A nanobody against an IS110 family transposase

The target was an IS110 family transposase from Allobaculum, possibly a single domain of it.

Target sequence: MTIQIQKSVCAGLDVHKNNVYACVCCSVKDPKTNVDVLKLKSKKFRSNHTDLSEMCDWILEMTKKILKSQPHDPIDVYMESTGKYSTPVYNVCEEKKLIPHIVNPKHVRMITGQKTDQKDAAWIAELGINGLLRESYIPERRI

Starting nanobody, numbered sequentially along the chain: EVQLVESGGGVVQPGGSLRLSCVASRITIKYRAMAWYRQTPGNQRDWLATITASGAAYYADSVKGRFTVSRDNAKNTVYLQMNSLRPEDTALYYCRDGLDGYWGQGTLVTVSS

Predicted starting complex, target first:
Amino acid sequence: MTIQIQKSVCAGLDVHKNNVYACVCCSVKDPKTNVDVLKLKSKKFRSNHTDLSEMCDWILEMTKKILKSQPHDPIDVYMESTGKYSTPVYNVCEEKKLIPHIVNPKHVRMITGQKTDQKDAAWIAELGINGLLRESYIPERRI
Amino acid sequence: EVQLVESGGGVVQPGGSLRLSCVASRITIKYRAMAWYRQTPGNQRDWLATITASGAAYYADSVKGRFTVSRDNAKNTVYLQMNSLRPEDTALYYCRDGLDGYWGQGTLVTVSS
Repeated sequence: MTIQIQKSVCAGLDVHKNNVYACVCCSVKDPKTNVDVLKLKSKKFRSNHTDLSEMCDWILEMTKKILKSQPHDPIDVYMESTGKYSTPVYNVCEEKKLIPHIVNPKHVRMITGQKTDQKDAAWIAELGINGLLRESYIPERRI
Repeated sequence: EVQLVESGGGVVQPGGSLRLSCVASRITIKYRAMAWYRQTPGNQRDWLATITASGAAYYADSVKGRFTVSRDNAKNTVYLQMNSLRPEDTALYYCRDGLDGYWGQGTLVTVSS
């Protein structure tokens, strides 16, 4: 019997030129029903290096607050490629020992038939924690 | 169907070394972070090491300095080099892809004196 184990935590990022919207998504067991439920927290950050470092620290802090003593793996962070804007975010995530991924959430919408034009961080995090994202073909290319 | 197949487990004496392999099929690991875990009976799976798509490697404190994760994208394979093995390293070892969360079936490592 193959057991599929979902992630306990991931984050989704919606990367723009001047801002990054971040959402931490944690899977916690509801003590009443013993069923896993998702908890999401979102925050907006500016795209400069200092604020991106704060974003990564916020992801780590929110994970500790939500999961408390529950052990967790290094946190997967999912973002779409936005050309040159996503590369600095990817690099800061690695500096902070988060696990960045460049993904294409459009593929999931096409397959599932669900349609939201949201590229919001919460939607990306929900897809990521459920294993519904696919890698982009090309990590950042310069011309 | 996606498969991750671990191999290289076995029985070794304390202080010995093993190299584990994880061969992926139906996915390409080139653009994915890949990770190693282990599990003892009755316990949750413990994270050991992760290697990002860019090649950055991260380790749990319990194995830092003894274990090395690496990747060979041309072979669609991730490795875990385990040195200075201890009896407490005895476990079923799994690889996991960091995007979809697929697990392999595991390879058993036994370290006994």

All structures and binding outcomes described here were predictions from modelled interfaces, not measurements.

The first step put threonine in place of Gly98 and asparagine in place of Leu99, both in the binder's CDR3, and gave a predicted gain. Glycine had only grazed the target, whereas threonine hydrogen-bonded to its Asp76. Leucine had rested against target Tyr78 and Leu133 through Glu135. Asparagine still packed against Tyr78 and added hydrogen bonds to that residue, to the Leu133 backbone and, through its own backbone, to target Lys7. These polar pairings apparently outweighed the contacts that binder Arg45 and Arg96 lost with target Ile5. Both substitutions entered the working design.

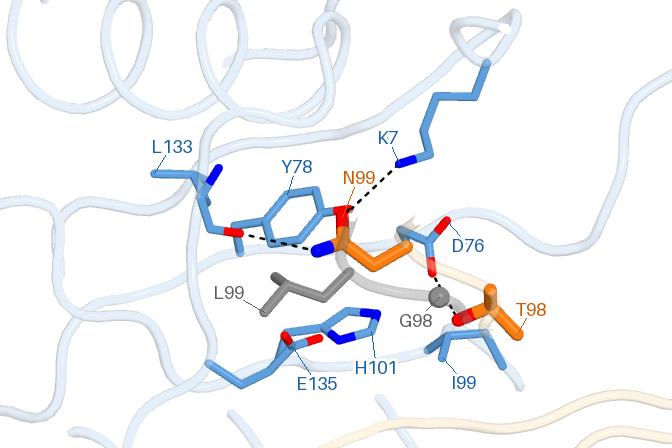
Threonine in place of Gly98 and asparagine in place of Leu99 near target Asp76, Tyr78 and Leu133, with old side chains gray, new ones orange and target residues blue. In every panel, a dashed line is a polar contact in that particular model; the text goes by what most predictions agree on, which may be fewer bonds.

Isoleucine in place of Lys30 and serine in place of Ala33, both in CDR1, brought a large predicted loss. Lysine had made no steady contact, and alanine had only brushed target Ile99 and His101. The variant could not be placed reliably, and those sparse contacts did not explain why.

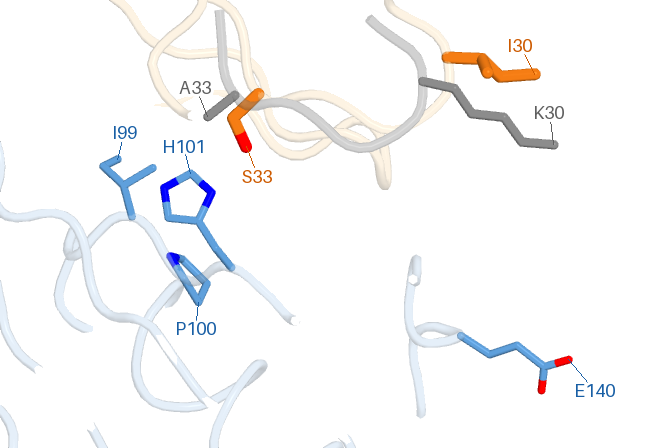
Isoleucine in place of Lys30 and serine in place of Ala33, with target Ile99 and His101.

Arginine in place of Lys30, with glycine in place of Ser54 in CDR2, left the prediction essentially unchanged. Neither lysine nor arginine engaged the target steadily. Glycine kept the backbone hydrogen bond to target Tyr90 but gave up serine's packing there and its hydrogen bond to target Glu94, suggesting that the serine side chain was dispensable. Neither substitution was kept.

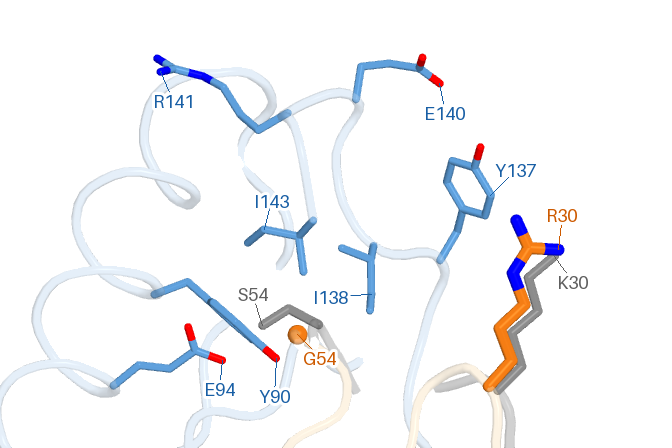
Arginine in place of Lys30 and glycine in place of Ser54, with target Tyr90, Glu94 and Ile138.

Phenylalanine in place of Thr50 in CDR2 and glutamate in place of Asn99 produced a large predicted loss. Threonine had lain against target Ile99, while asparagine had bonded to target Tyr78 and the Leu133 backbone. No dependable pose emerged. The ring may have been too bulky, or glutamate, charged and lacking asparagine's amide donor, may have been a poor partner for the target backbone.

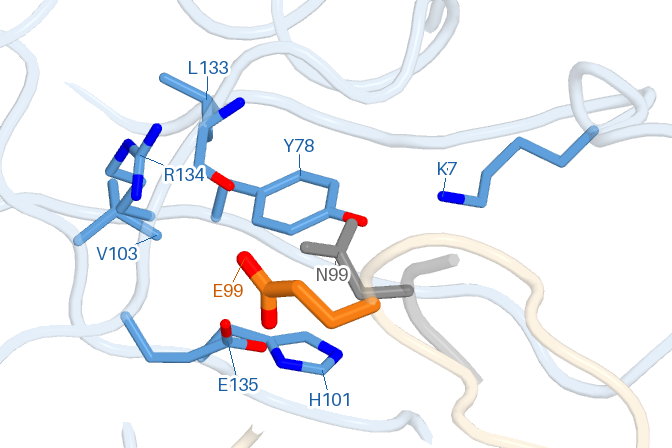
Glutamate in place of Asn99, overlaid on the earlier design's pose near target Lys7, Tyr78 and Leu133.

The next step, proline in place of Ala53 in CDR2 and serine in place of Gly101 in CDR3, also gave a large predicted loss. Proline, like alanine, only skimmed target Tyr90. Serine packed against target Gln4, where glycine had grazed Ile5, and binder Trp103 gained contact with Ile5. However, binder Ser54 and Ala56 stopped packing against target Tyr90 and Glu94, respectively, so the rigid proline may have disturbed CDR2.

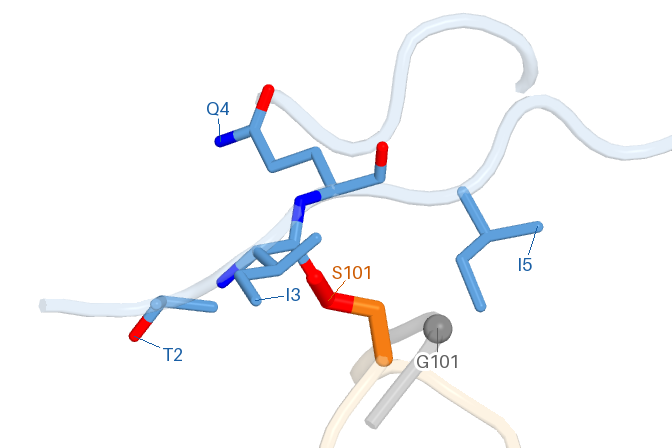
Serine in place of Gly101, beside target Gln4 and Ile5.

With serine in place of Tyr31 in CDR1 and leucine in place of Ala56 in CDR2, the predicted loss was again large. Tyrosine had leaned on target Tyr137, and alanine on target Glu94. The variant's placement was uncertain, but removing an aromatic contact and crowding an acidic residue with a larger hydrocarbon were both plausible causes.

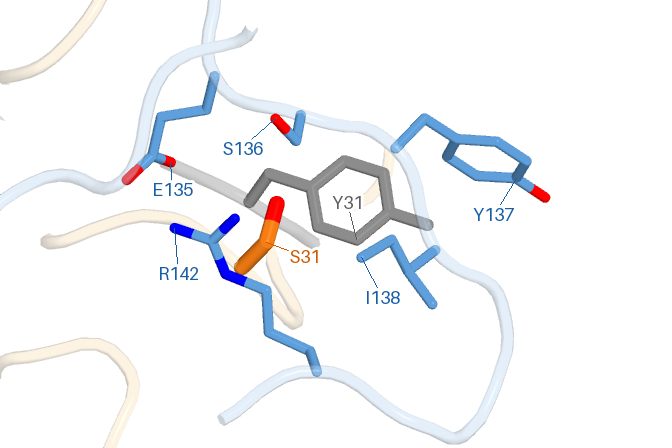
Serine in place of Tyr31, with target Glu135 through Ile138.

Aspartate in place of Gly55 in CDR2 and proline in place of Asn99 led to a large predicted loss, with no trustworthy pose. Glycine had no steady partner, though its flexibility may have served the loop. Proline has neither a polar side chain nor a backbone amide hydrogen, so it probably could not reproduce asparagine's hydrogen bonding around target Tyr78 and Leu133.

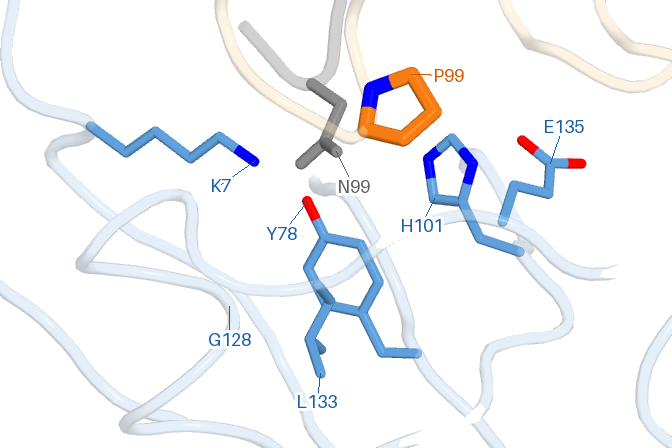
Proline in place of Asn99, near target Lys7, Tyr78 and Leu133.

Arginine in place of Thr52 in CDR2, paired with asparagine in place of Gly101, caused a large predicted loss. Threonine had both packed against and hydrogen-bonded to target Glu94, while glycine had scarcely met target Ile5. The new complex could not be modelled with confidence. Although arginine complements glutamate in charge, it may have been too long for so close a contact.

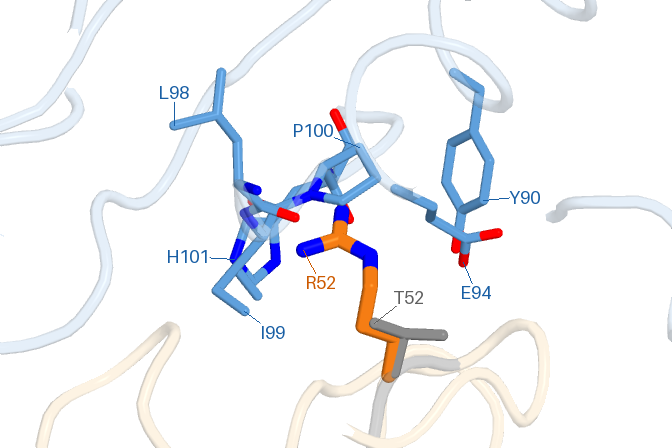
Arginine in place of Thr52, overlaid on the earlier design's pose near target Tyr90 and Glu94.

Histidine in place of Arg32 in CDR1 and arginine in place of Tyr58 in CDR2 gave a predicted loss. Histidine hardly reached target Glu135, against which Arg32 had packed. Arg58 preserved tyrosine's contacts with target Lys97 and the Glu94 backbone, but not its packing against Leu98 and Ile99 or its bond to the Leu98 backbone. Binder Asn99 also stopped packing against target Tyr78. The flat ring seemed better suited than a charged chain to covering the target's leucine and isoleucine.

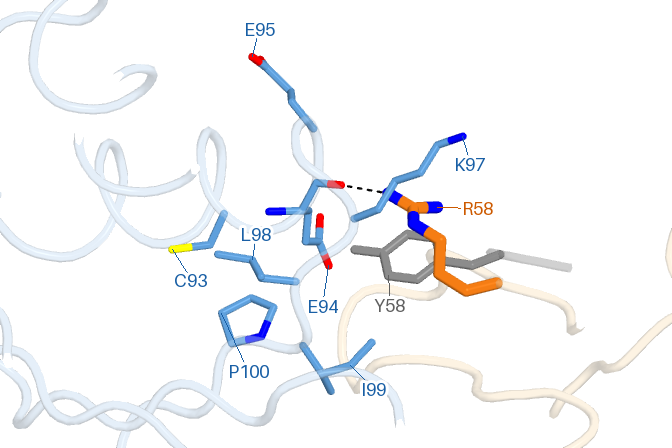
Arginine in place of Tyr58, with target Glu94, Lys97, Leu98 and Ile99.

Lysine in place of Arg32 and glycine in place of Asp100 in CDR3 yielded a predicted gain. Where arginine had simply packed against target Glu135, lysine formed a salt bridge. Neither aspartate nor glycine held a steady contact, so any contribution there was probably indirect. Binder Tyr31 gained packing against target Ile138, and binder Thr98 against target Ile99, although binder Arg96 lost a salt bridge to target Asp73. The new charge pair was a plausible, though not isolated, source of the gain. Both substitutions joined the working design.

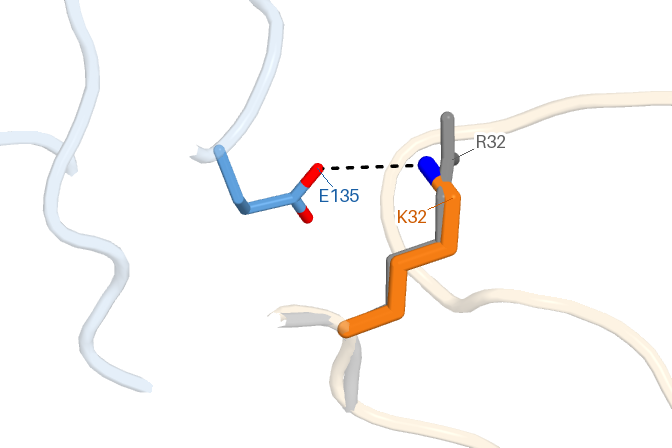
Lysine in place of Arg32, beside target Glu135.

A step with valine in place of Thr52 and glycine in place of Arg96 in CDR3 ended in a large predicted loss and no reliable pose. Threonine had hydrogen-bonded to target Glu94, and arginine to target Gln6. Valine matches threonine's shape without its hydroxyl, and glycine has no side chain, so either missing bond could have mattered.

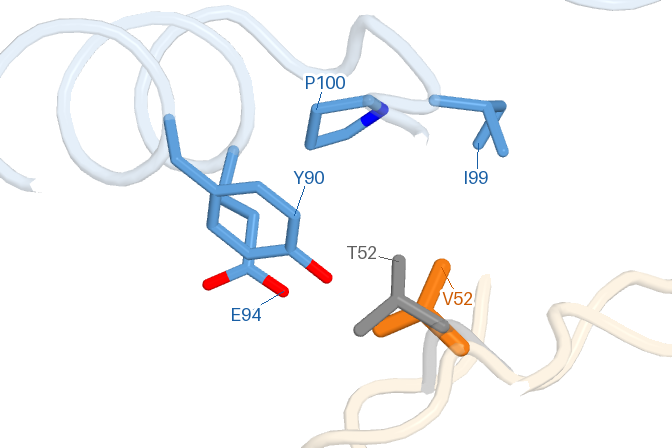
Valine in place of Thr52, near target Tyr90 and Glu94.

For histidine in place of Tyr31 and glutamate in place of Ser54, the predicted loss was large. Tyrosine had lain along target Glu135 through Ile138, and serine had engaged target Tyr90 and Glu94. No convincing pose was found. Since glycine had been tolerated at binder position 54, added bulk or repulsion from Glu94 seemed likelier than a need for serine itself. The smaller histidine ring may also have contributed.

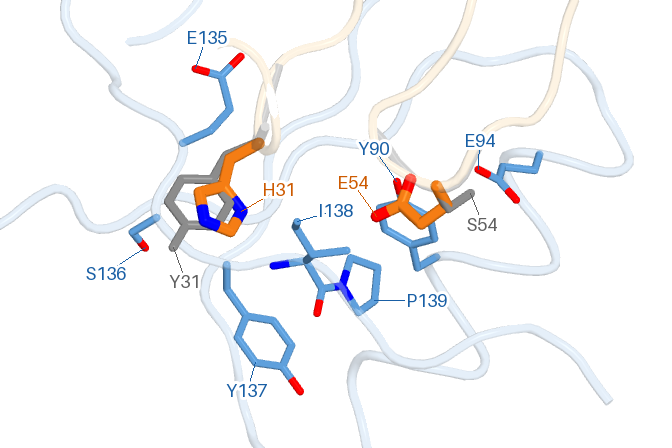
Histidine in place of Tyr31 and glutamate in place of Ser54, overlaid on the earlier design's pose with target Tyr90, Glu94 and Tyr137.

Serine in place of both Lys32 and Thr50 resulted in a predicted loss. The salt bridge to target Glu135 became a hydrogen bond. Ser50 only brushed target Pro74 and Ile99, and binder Thr98 also lost its packing against Ile99. Lysine's charge and the methyl group of Thr50 may each have been useful.

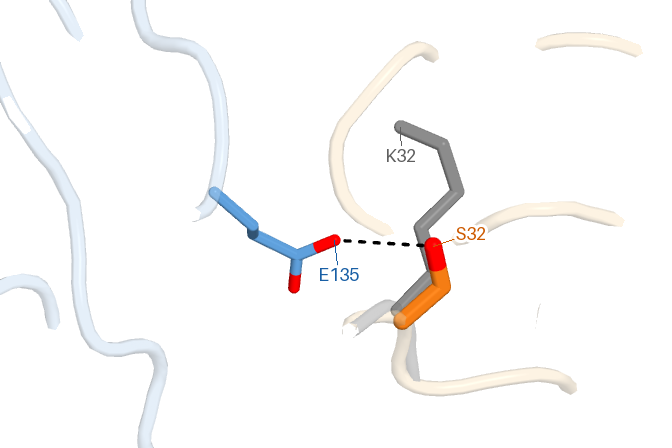
Serine in place of Lys32, beside target Glu135.

Serine in place of Lys30 and valine in place of Ala53 brought a large predicted loss. In the working design, lysine now packed against target Ile138, whereas serine merely grazed Tyr137, and binder Tyr31 lost its own packing against Ile138. Valine made little contact with target Tyr90 and, as with proline, binder Ser54 and Ala56 ceased to pack against Tyr90 and Glu94. The recurrence suggested that alanine helped CDR2 sit close to this helix.

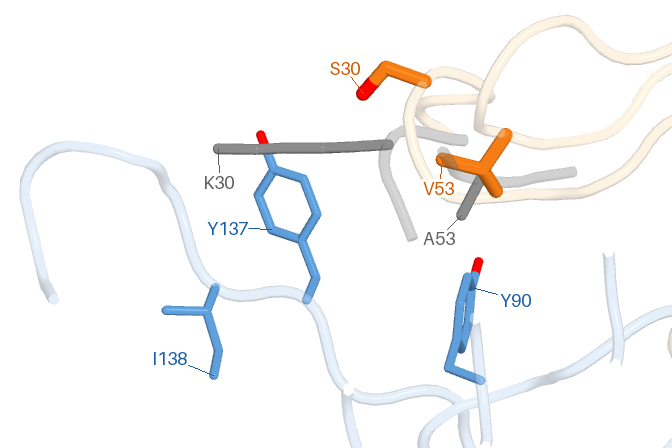
Serine in place of Lys30 and valine in place of Ala53, with target Tyr90, Tyr137 and Ile138.

Lysine in place of both Thr52 and the CDR3 residue Tyr102 gave a large predicted loss. Lys52 gave up threonine's hold on target Glu94, instead bonding to target Tyr90 and the Pro100 backbone and packing against His101. Binder position 102 had no steady partner before or after. The pose shifted, and despite some new contacts, binder Tyr31 lost its packing against target Glu135, Ser136 and Ile138. Accommodating the long Lys52 side chain may have displaced the binder.

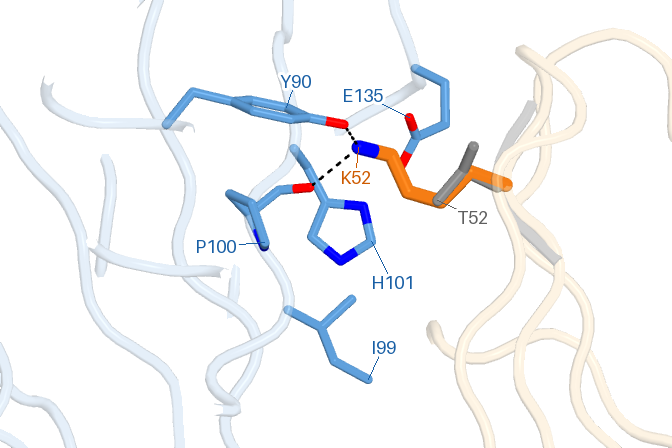
Lysine in place of Thr52, with the old binder overlaid on the new pose near target Tyr90, Pro100 and His101.

The best design overall carried lysine in place of Arg32, threonine in place of Gly98, asparagine in place of Leu99 and glycine in place of Asp100. It showed a large predicted gain over the start, with a confidently modelled interface.

Final sequence: EVQLVESGGGVVQPGGSLRLSCVASRITIKYKAMAWYRQTPGNQRDWLATITASGAAYYADSVKGRFTVSRDNAKNTVYLQMNSLRPEDTALYYCRDTNGGYWGQGTLVTVSS

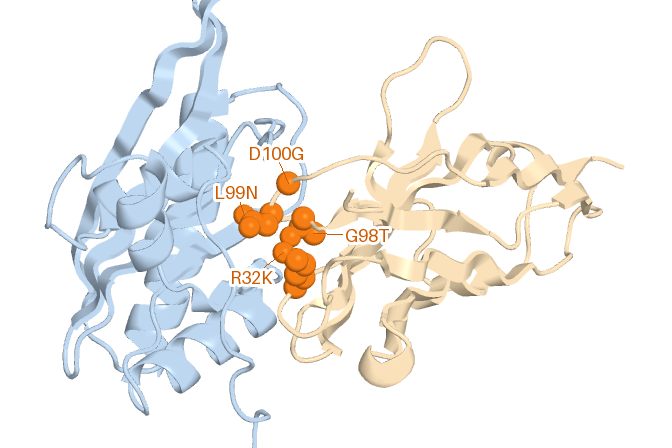
The whole final complex, with the target pale blue, the binder pale orange and side chains that differ from the start as orange spheres.

The predictions favored short polar side chains at close range: binder Thr52 against target Glu94, Thr98 against target Asp76, and Asn99 against target Tyr78 and the Leu133 backbone. They also favored a positive Lys32 opposite target Glu135, and aromatic cover from Tyr31 along target residues 135 to 138 and from Tyr58 over target residues 97 to 99. Binder Thr50 supplied compact packing against target Ile99, and Arg96 a hydrogen bond to target Gln6. Framework Tyr37 and Trp47, never varied, met target Asp73 and Pro74.

Because substitutions came in pairs, the case against any single one remained an inference. Within that limit, the predictions argued against long basic residues or valine at binder position 52, proline or valine at 53, glutamate or proline at 99, and replacing Tyr31 or Tyr58. They likewise disfavored added bulk or negative charge in the part of CDR2 facing the target helix that carries Tyr90 and Glu94.